# Shaping a nanobody against a Pseudomonas response regulator

The surface this nanobody covers is one face of a helix, together with a neighbouring loop and the start of another helix, on a response regulator from Pseudomonas. Leucines and alanines make much of the patch hydrophobic, and acidic side chains lie alongside them.

The target, possibly one domain of the full protein: MGAGPAVLHVLLVEDDSTLRLLACEAIEALGHRAHACESAEAAEQMLRANAFQVLLSDVGLGGRSGLELARQVRDEYSGMHLVLASGHAVDLTREGLGMARLLPKPYDLAQLSALLGELAK

The starting nanobody: QVQLVESGGGLVRPGGSLRLSCAASGSSFIFNVMGWYRQAPGKQRELVARILSNGGTKYADSVKGRFTISRDNAKNAVYLQMNSLKPEDTAVYYCNALDLNPGMSAYWGQGTQVTVSS

The predicted pose of the binder on its target:
């Protein structure tokens, strides 16, 4: 009848090369597609050239913050899911991102699986 | 402590074959992902192939049909059979293993040189 579970195309933004590799491979191991970038600036270029269903961005990026990137995606790419990864508590509602999800760092495969499974419904 | 040790590199003529092996020591668990990356002089490290613990594979387009990745979970080892080798396959090949459990970790080998030359 229909196709299998929906495959999400995830834009992953993480400036640490080791975490970027781990998260990218985790997303793919869960049956989704990942495109990884090291900065908010690179992510903006990818968003203009490609369609994605999910932004998964670290809050603490080297240049523009992940919060700034998420607000831009909120405004320009309605329908994309927003996920922010942080090692610190973040009040997403106060940041204008009440629709986004917080993924506490360090996260593991089970947390990522649950998150992406919810988003793929 | 986890250590990855590569072997099987060397000098080979175009059209030849090599088999790379990588064994992990210091680990009591099966890695979620094992794979091979390569780096030619002056270039960035690139994925060659990786294999999941359940057997699922992914290959770089440049090696599809010529290279085959496999793993032996009981030995905590990963292998790369490289056939129809070309000069552009010349690089240092690095074993990689990923543990995606809590604390997620990446491990790298020291690398083994593969040189394809007439």
């Amino acid at each position: 009848m229909g196709a299998g579970p929906a495959v999400l195309h995830v834009l992953l933004v993480e400036d640490d090369s080791t975490l970027r590799l781990l998260a990218c491979e985790a997303i793919e191991a869960l049956g989704h597609r990942a495109h990884a970038c090291e900065s908010a600036e690179a992510a903006e270029q990818m968003l203009r050239a490609n369609a994605f269903q999910v932004l998964l961005s670290d809050v603490g990026l080297g240049g523009r913050s992940g919060l700034e990137l998420a607000r831009q995606v909120r405004d320009e790419y309605s329908g994309m899911h927003l996920v922010l990864a942080s090692g610190h508590a973040v009040d997403l509602t106060r940041e204008g991102l009440g629709m986004a999800r917080l993924l506490p760092k360090p996260y593991d495969l089970a947390q990522l699986s649950a998150l992406l499974g919810e988003l793929a419904k | 402590q986890v250590q990855l040790v590569e072997s099987g590199g060397g000098l080979v003529r175009p059209g030849g074959s090599l088999r790379l092996s990588c064994a992990a020591s210091g680990s009591s668990f099966i890695f979620n992902v094992m794979g091979w990356y390569r780096q030619a002089p002056g270039k960035q490290r690139e994925l060659v192939a990786r294999i999941l613990s359940n057997g699922g594979t992914k290959y770089a387009d440049s090696v599809k049909g010529r290279f085959t990745i496999s793993r032996d979970n009981a030995k905590n080892a990963v292998y790369l059979q490289m056939n129809s080798l070309k000069p552009e396959d010349t690089a240092v090949y690095y074993c990689n293993a990923l543990d995606l459990n809590p604390g997620m970790s990446a491990y790298w080998g020291q690398g083994t040189q593969v040189t394809v030359s007439s």

Residues are numbered sequentially along each chain, not by an antibody scheme. All structures and binding effects here are computed, not measured, and may be mistaken.

At the start, binder residues L98, L100, M104 and A106 in CDR3, with framework residue W108, cover the patch around target L21, L22, A26 and L109. In CDR2, R50 and K58 form salt bridges with target E25 and E28, respectively. Every mutation is in the binder, and each candidate is compared with the parent sequence, the best design so far.

## P102G

P102 in CDR3 only grazes target D108. Variant P102G behaves as an improved binder in the prediction and becomes the parent sequence. Glycine touches D108 just as lightly, so the contacts do not explain the gain. Removing the proline ring may let the loop relax.

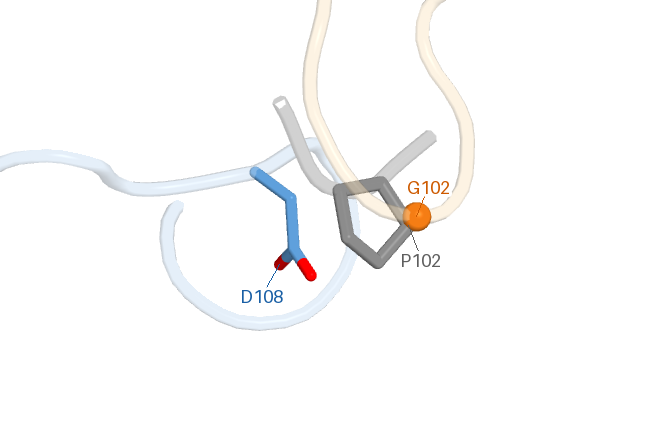
P102G beside target D108, with the old side chain in gray, the new residue in orange and the target in blue. Each close-up shows one of several predicted models, with close polar atoms joined by dashes; the text goes by what most predictions agree on, which may be fewer bonds.

## G102I and S105D

In CDR3, G102 brushes target D108 and S105 brushes target L22. With G102I and S105D, predicted binding weakens sharply, and the parent sequence stays. No reliable bound structure emerges. A branched side chain may restrict the loop, or a charge may sit poorly beside leucine, but the two effects cannot be separated.

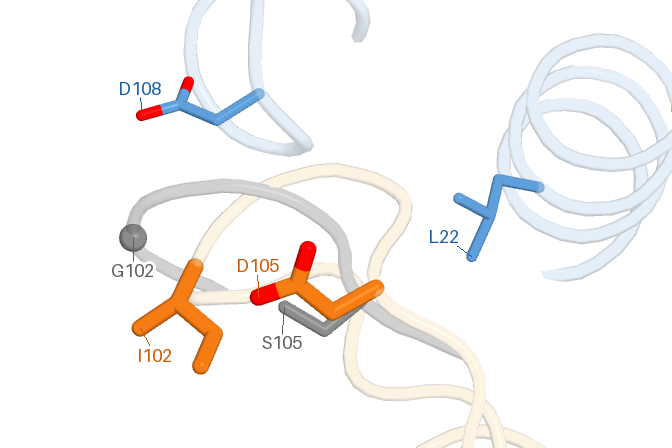
G102I and S105D laid onto the parent's pose, near target L22 and D108.

## N101G

N101 in CDR3 makes marginal contact with target L109. N101G gives essentially no change in predicted binding and is not kept. Glycine has no lasting target contact. Binder L100 stops packing against L109 while framework Y37 gains contact with target L21, changes that may offset each other.

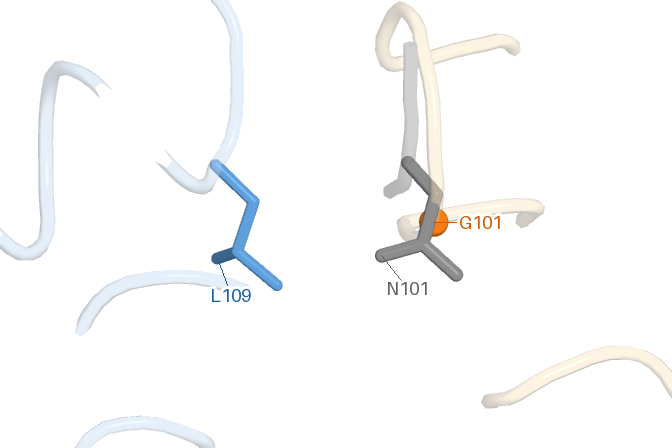
N101G beside target L109.

## R50P, L100A and S105P

Binder R50 pairs with target E25 and E28, and S105 skims target L22. Binder L100 rests against target A26 and L109 and shares a backbone hydrogen bond with the latter. Predicted binding with R50P, L100A and S105P worsens greatly, and the candidate is dropped. It has no dependable placement on the target. Lost charge, reduced hydrophobic surface and two backbone-constraining prolines could all contribute.

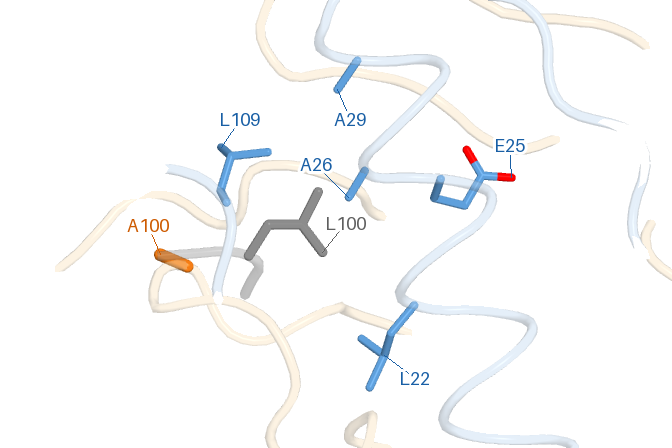
L100A laid onto the parent's pose, among target L22, E25, A26, A29 and L109.

## L100M

This mutation replaces only the leucine that lies against target A26 and L109. Variant L100M is predicted to be a severely compromised binder and is set aside. Methionine keeps those contacts and the backbone bond, and also reaches target D108, but binder L98 loses target L21. The longer side chain may disturb neighbouring packing, so an added contact need not be a gain.

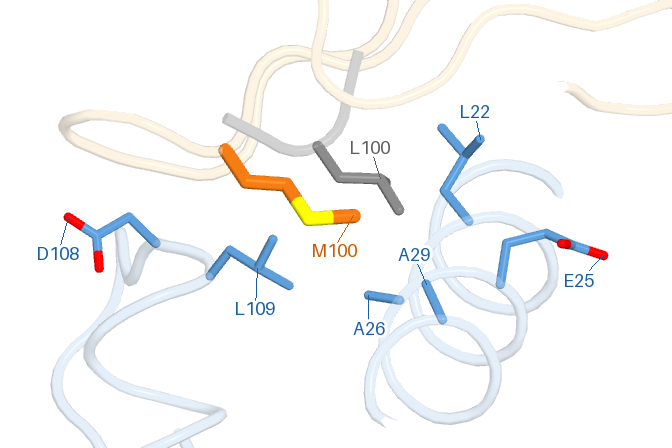
L100M among target L22, E25, A26, A29, D108 and L109.

## G102L and S105D

Binder G102 and S105 lie at the fringes of target D108 and L22, respectively. With G102L and S105D, modelled binding weakens, and neither is kept. L102 finds no stable partner, and D105 still only grazes L22. Both candidates carrying S105D fare poorly, which casts suspicion on the aspartate, but both also add bulk at position 102.

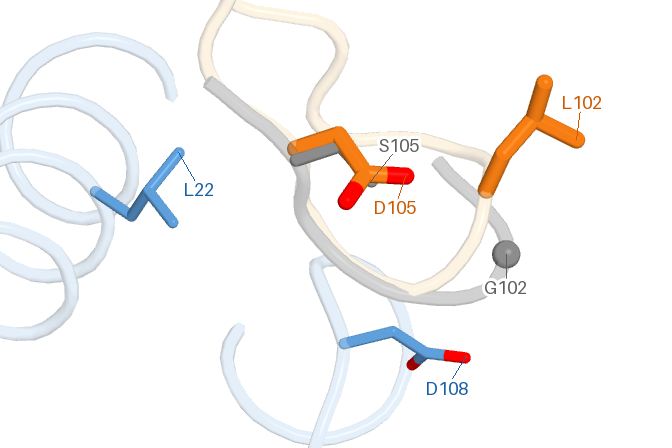
G102L and S105D near target L22 and D108.

## F29G and L98M

F29 in CDR1 has no persistent target contact, whereas binder L98 sits against target L21, L22 and E25. F29G with L98M gives a better predicted binder, and both enter the parent sequence. M98 keeps the same partners, G29 stays out of contact, and binder Y37 now meets L21. Flexible methionine may fit the helix more comfortably, although an indirect effect of F29G is also possible.

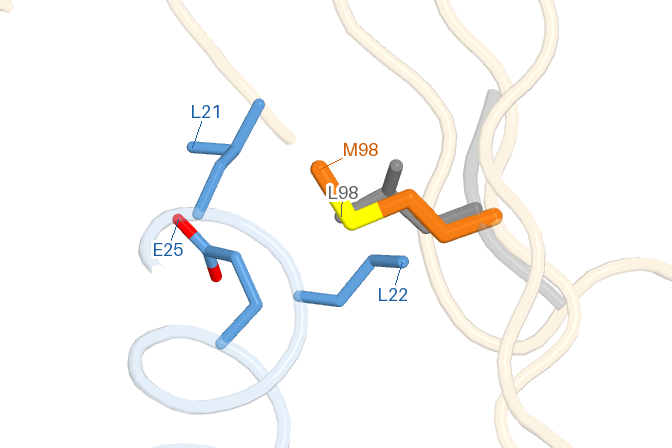
L98M against target L21, L22 and E25.

## V33N, M98F and N101R

V33 in CDR1 lightly touches target E25, binder M98 covers target L21, L22 and E25, and binder N101 skirts target D108 and L109. Computed binding with V33N, M98F and N101R worsens greatly, leaving the parent sequence unchanged. No trustworthy complex is obtained. A rigid ring at position 98 may crowd the helix, but either polar substitution could share the blame.

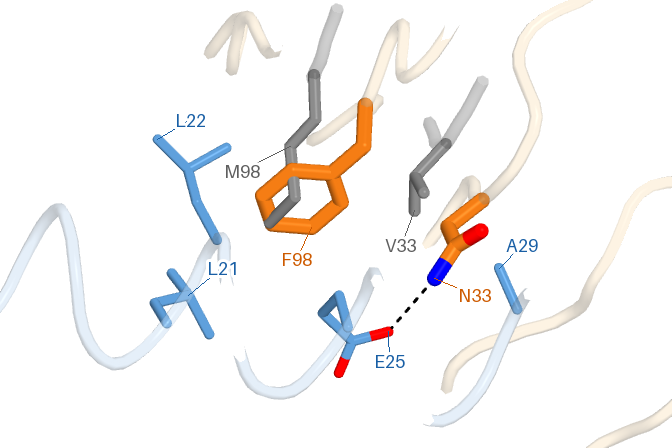
M98F and V33N near target L21, L22, E25 and A29.

## S105M

Binder S105 makes only glancing contact with target L22. Variant S105M is predicted to bind about as well as the parent sequence and is not adopted. Methionine touches L22 no more firmly, suggesting that extra hydrophobic surface here goes unused.

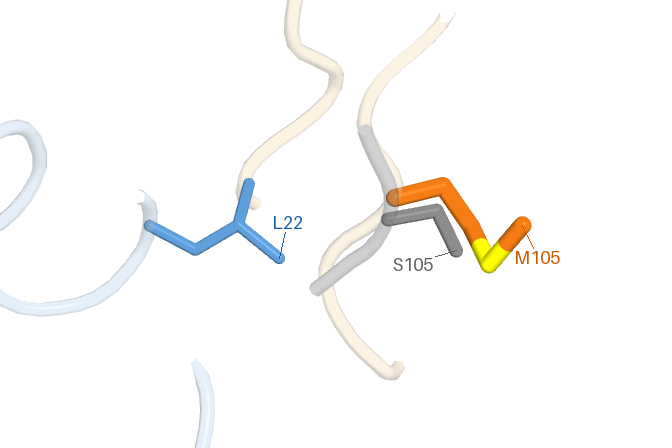
S105M beside target L22.

## M98I

Binder M98 lies across target L21, L22 and E25. With M98I, predicted binding weakens, so methionine stays. Isoleucine keeps these partners, and binder V33 gains packing against E25. However, binder Y37 loses L21, and the backbone hydrogen bonds from binder L100 to target L109 and from binder G102 to target D108 disappear. Branching close to the backbone may push CDR3 out of alignment with the target loop.

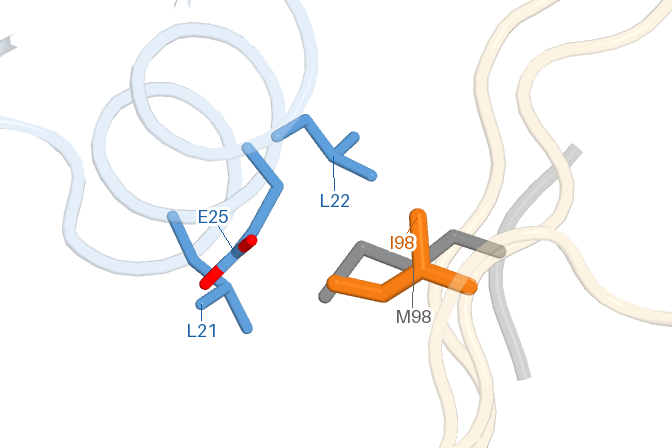
M98I against target L21, L22 and E25.

## M104A

M104 in CDR3 nestles against target L22, Y107 and D108. M104A gives a far worse predicted binder and is discarded. The nanobody can no longer be placed with confidence. Methionine spans the target's helix and loop, and alanine probably leaves a hollow between them.

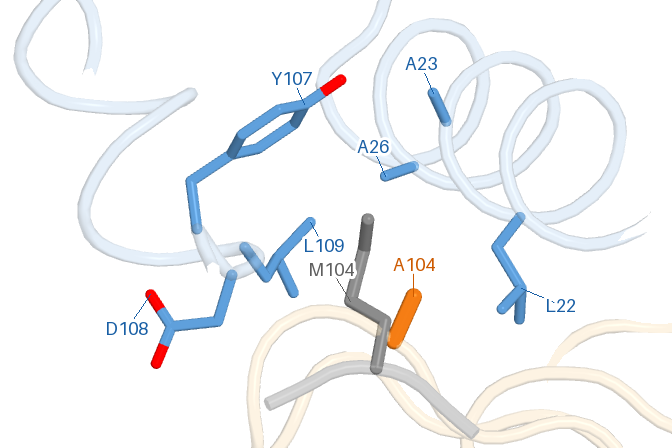
M104A laid onto the parent's pose, among target L22, A23, A26, Y107, D108 and L109.

## N32Q, L100R and N101A

N32 in CDR1 grazes target L109, and binder N101 grazes both D108 and L109. Binder L100 contacts target A26 and L109, with a backbone bond to L109. Predicted binding with N32Q, L100R and N101A worsens steeply, and none is retained.

The nanobody shifts. Q32 presses on L109, R100 makes a backbone bond with target A110, and A101 only brushes D108. Binder L47 and K58 engage target E25, but binder M98 loses target L21 and E25, and binder G102 loses its bond to D108. The new contacts apparently fail to repay these losses and the missing leucine packing.

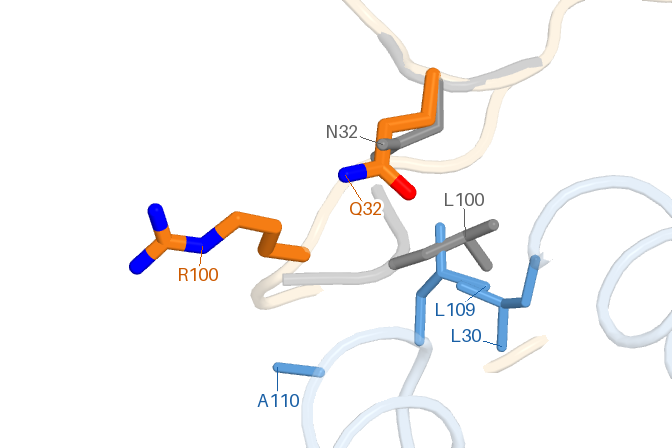
L100R and N32Q near target L30, L109 and A110, with the parent laid onto the new pose.

## S105F

Binder S105 sits at the edge of target L22. Variant S105F behaves as a compromised binder in the prediction, and serine remains. Phenylalanine still only skims L22, so the contacts offer no explanation. Its rigid ring may be harder to accommodate than serine or flexible methionine.

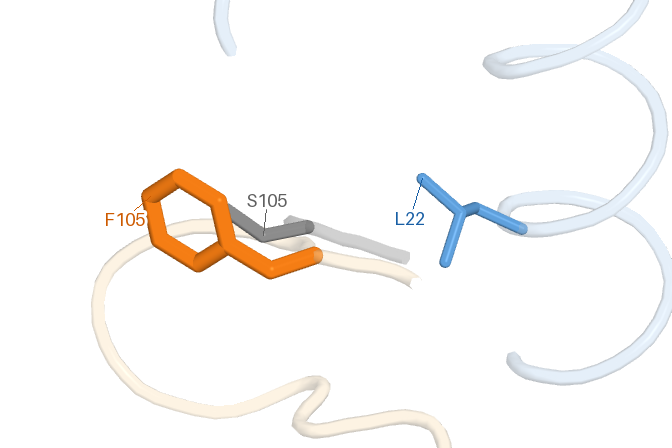
S105F beside target L22.

## L100V

Binder L100 reaches target A26 and L109 while its backbone bonds to L109. With L100V, modelled binding weakens drastically, and the mutation is rejected. No convincing bound arrangement remains. Valine is shorter and branches nearer the backbone. Taken with L100M, this suggests that hydrophobicity alone is insufficient here and that local geometry matters.

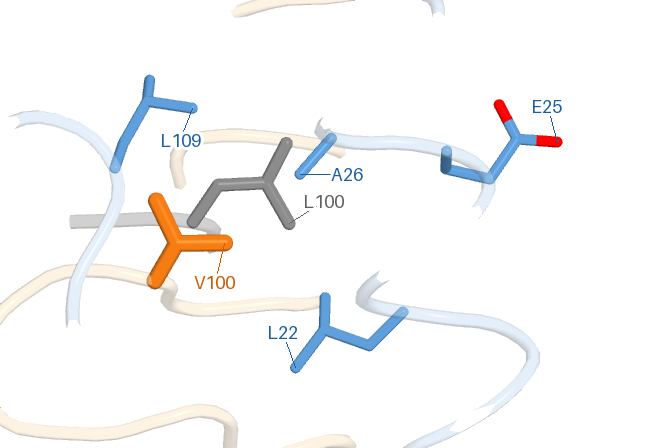
L100V among target L22, E25, A26 and L109.

## L100E, G102N and G103P

Binder L100 has its packing with target A26 and L109 and its backbone bond to L109. The backbone of binder G102 bonds to target D108, which G103 merely brushes. Together, L100E, G102N and G103P give a better predicted binder, and all three join the parent sequence.

The pose shifts. E100 makes backbone bonds with target L109 and A110 and leans on A110, P103 meets target P106, and N102 only grazes D108. Binder N32, Y37 and K58 gain packing against target L109, L22 and E25, respectively. Binder M98 gives up target L21 and E25, and M104 gives up D108. Proline may stiffen CDR3 in a shape that suits backbone pairing, but no single mutation can be credited.

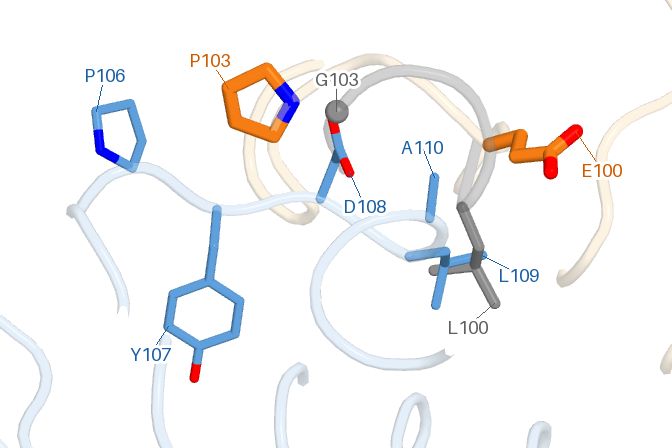
L100E and G103P beside target P106 through A110, with the parent laid onto the new pose.

## R50K

Binder R50 forms a salt bridge with target E25. Predicted binding with R50K worsens severely, so arginine stays. The candidate has no reliable docked position. Since lysine preserves the charge, the site probably depends on arginine's reach and its broad, hydrogen-bonding guanidinium group.

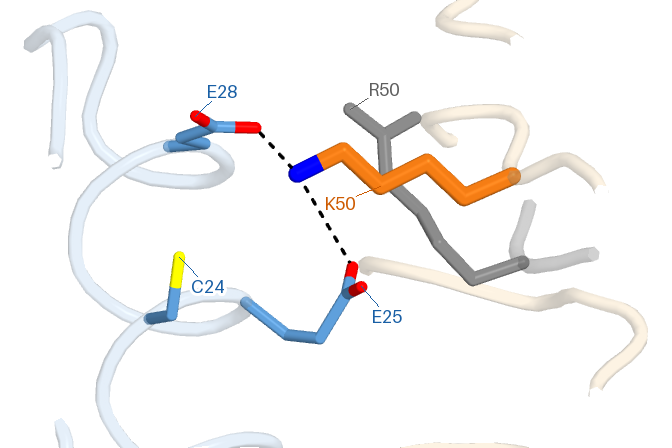
R50K near target C24, E25 and E28.

## L52V

L52 in CDR2 rests on target A29. Variant L52V is computed to be roughly equivalent to the parent sequence and is not carried forward. Valine maintains the contact, suggesting that a smaller hydrophobic residue suffices at this edge.

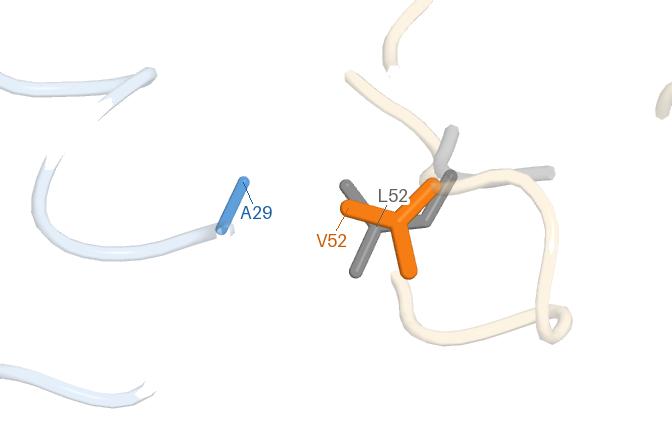
L52V against target A29.

## V33W

Binder V33 now lightly touches target A29. With V33W, predicted binding weakens greatly, and valine is retained. No well-defined complex results. Tryptophan probably collides with the helix, since a light contact does not imply spare room.

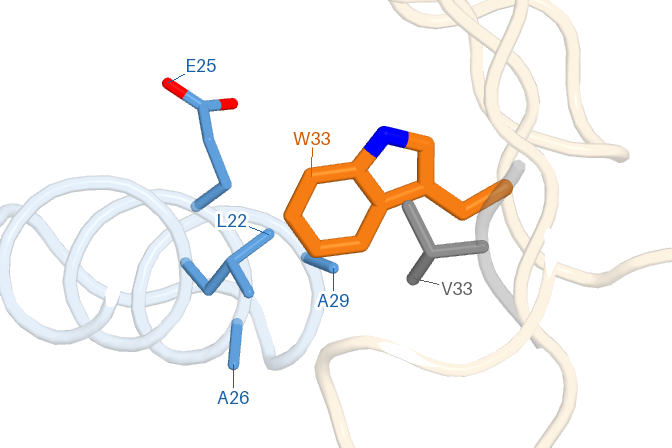
V33W near target L22, E25, A26 and A29.

## M98L, D99N and N102G

In CDR3, M98 now contacts target L22, A26 and L109, while D99 brushes L109 and N102 brushes target D108. Expected binding with M98L, D99N and N102G worsens sharply, and the parent sequence stands.

L98 keeps only A26. N99 and G102 make faint contacts, and binder M104 gains a backbone bond with target Y107. Leucine served in the earlier pose but may lack the reach for this one, although the other mutations could also matter. Restoring an earlier residue need not restore its earlier contacts.

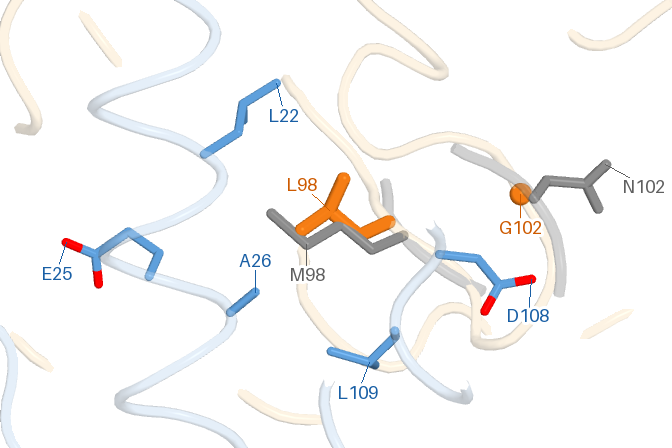
M98L and N102G near target L22, E25, A26, D108 and L109.

## The design with F29G, L98M, L100E, P102N and G103P

The best design carries these five mutations relative to the start. It is predicted to bind far better than the starting nanobody, and its interface is modelled with confidence.

Its sequence: QVQLVESGGGLVRPGGSLRLSCAASGSSGIFNVMGWYRQAPGKQRELVARILSNGGTKYADSVKGRFTISRDNAKNAVYLQMNSLKPEDTAVYYCNAMDENNPMSAYWGQGTQVTVSS

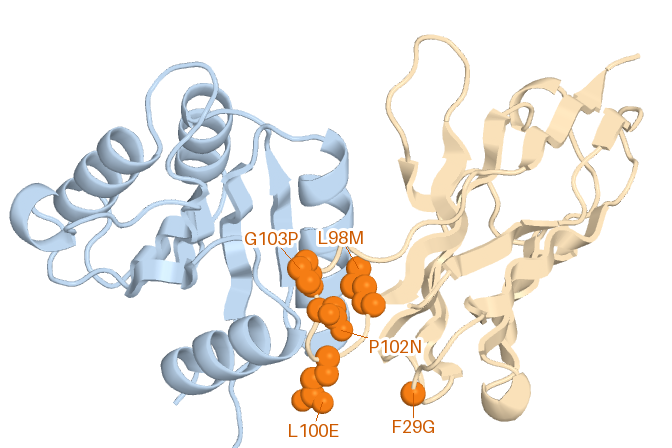
The final complex, with the target in pale blue, the binder in pale orange and side chains that differ from the start as orange spheres.

## What this target wants from a binder

The predictions favor a hydrophobic centre built from long, flexible side chains. Binder M98 covers target L22, A26 and L109, and binder M104 covers target L22, A23, A26 and Y107. Framework aromatics Y37 and W108 extend this cover over target T18, L21 and L22. Beside it, target E25 and E28 call for positive partners, with arginine specifically at binder position 50, supported by K58. Either leucine or valine serves at position 52.

Along target P106 to A110, the predictions favor a well-fitted CDR3 backbone. Binder E100, N102 and P103 are best treated as a set, providing backbone bonds to target L109 and A110 and packing against P106.

On the binder, the predictions argue against shortening M104 to alanine, exchanging R50 for lysine, or placing large aromatic rings at positions 33 and 105. In the earlier pose they also disfavor isoleucine at 98 and methionine or valine at 100, so even chemically conservative mutations deserve caution at the centre of this interface.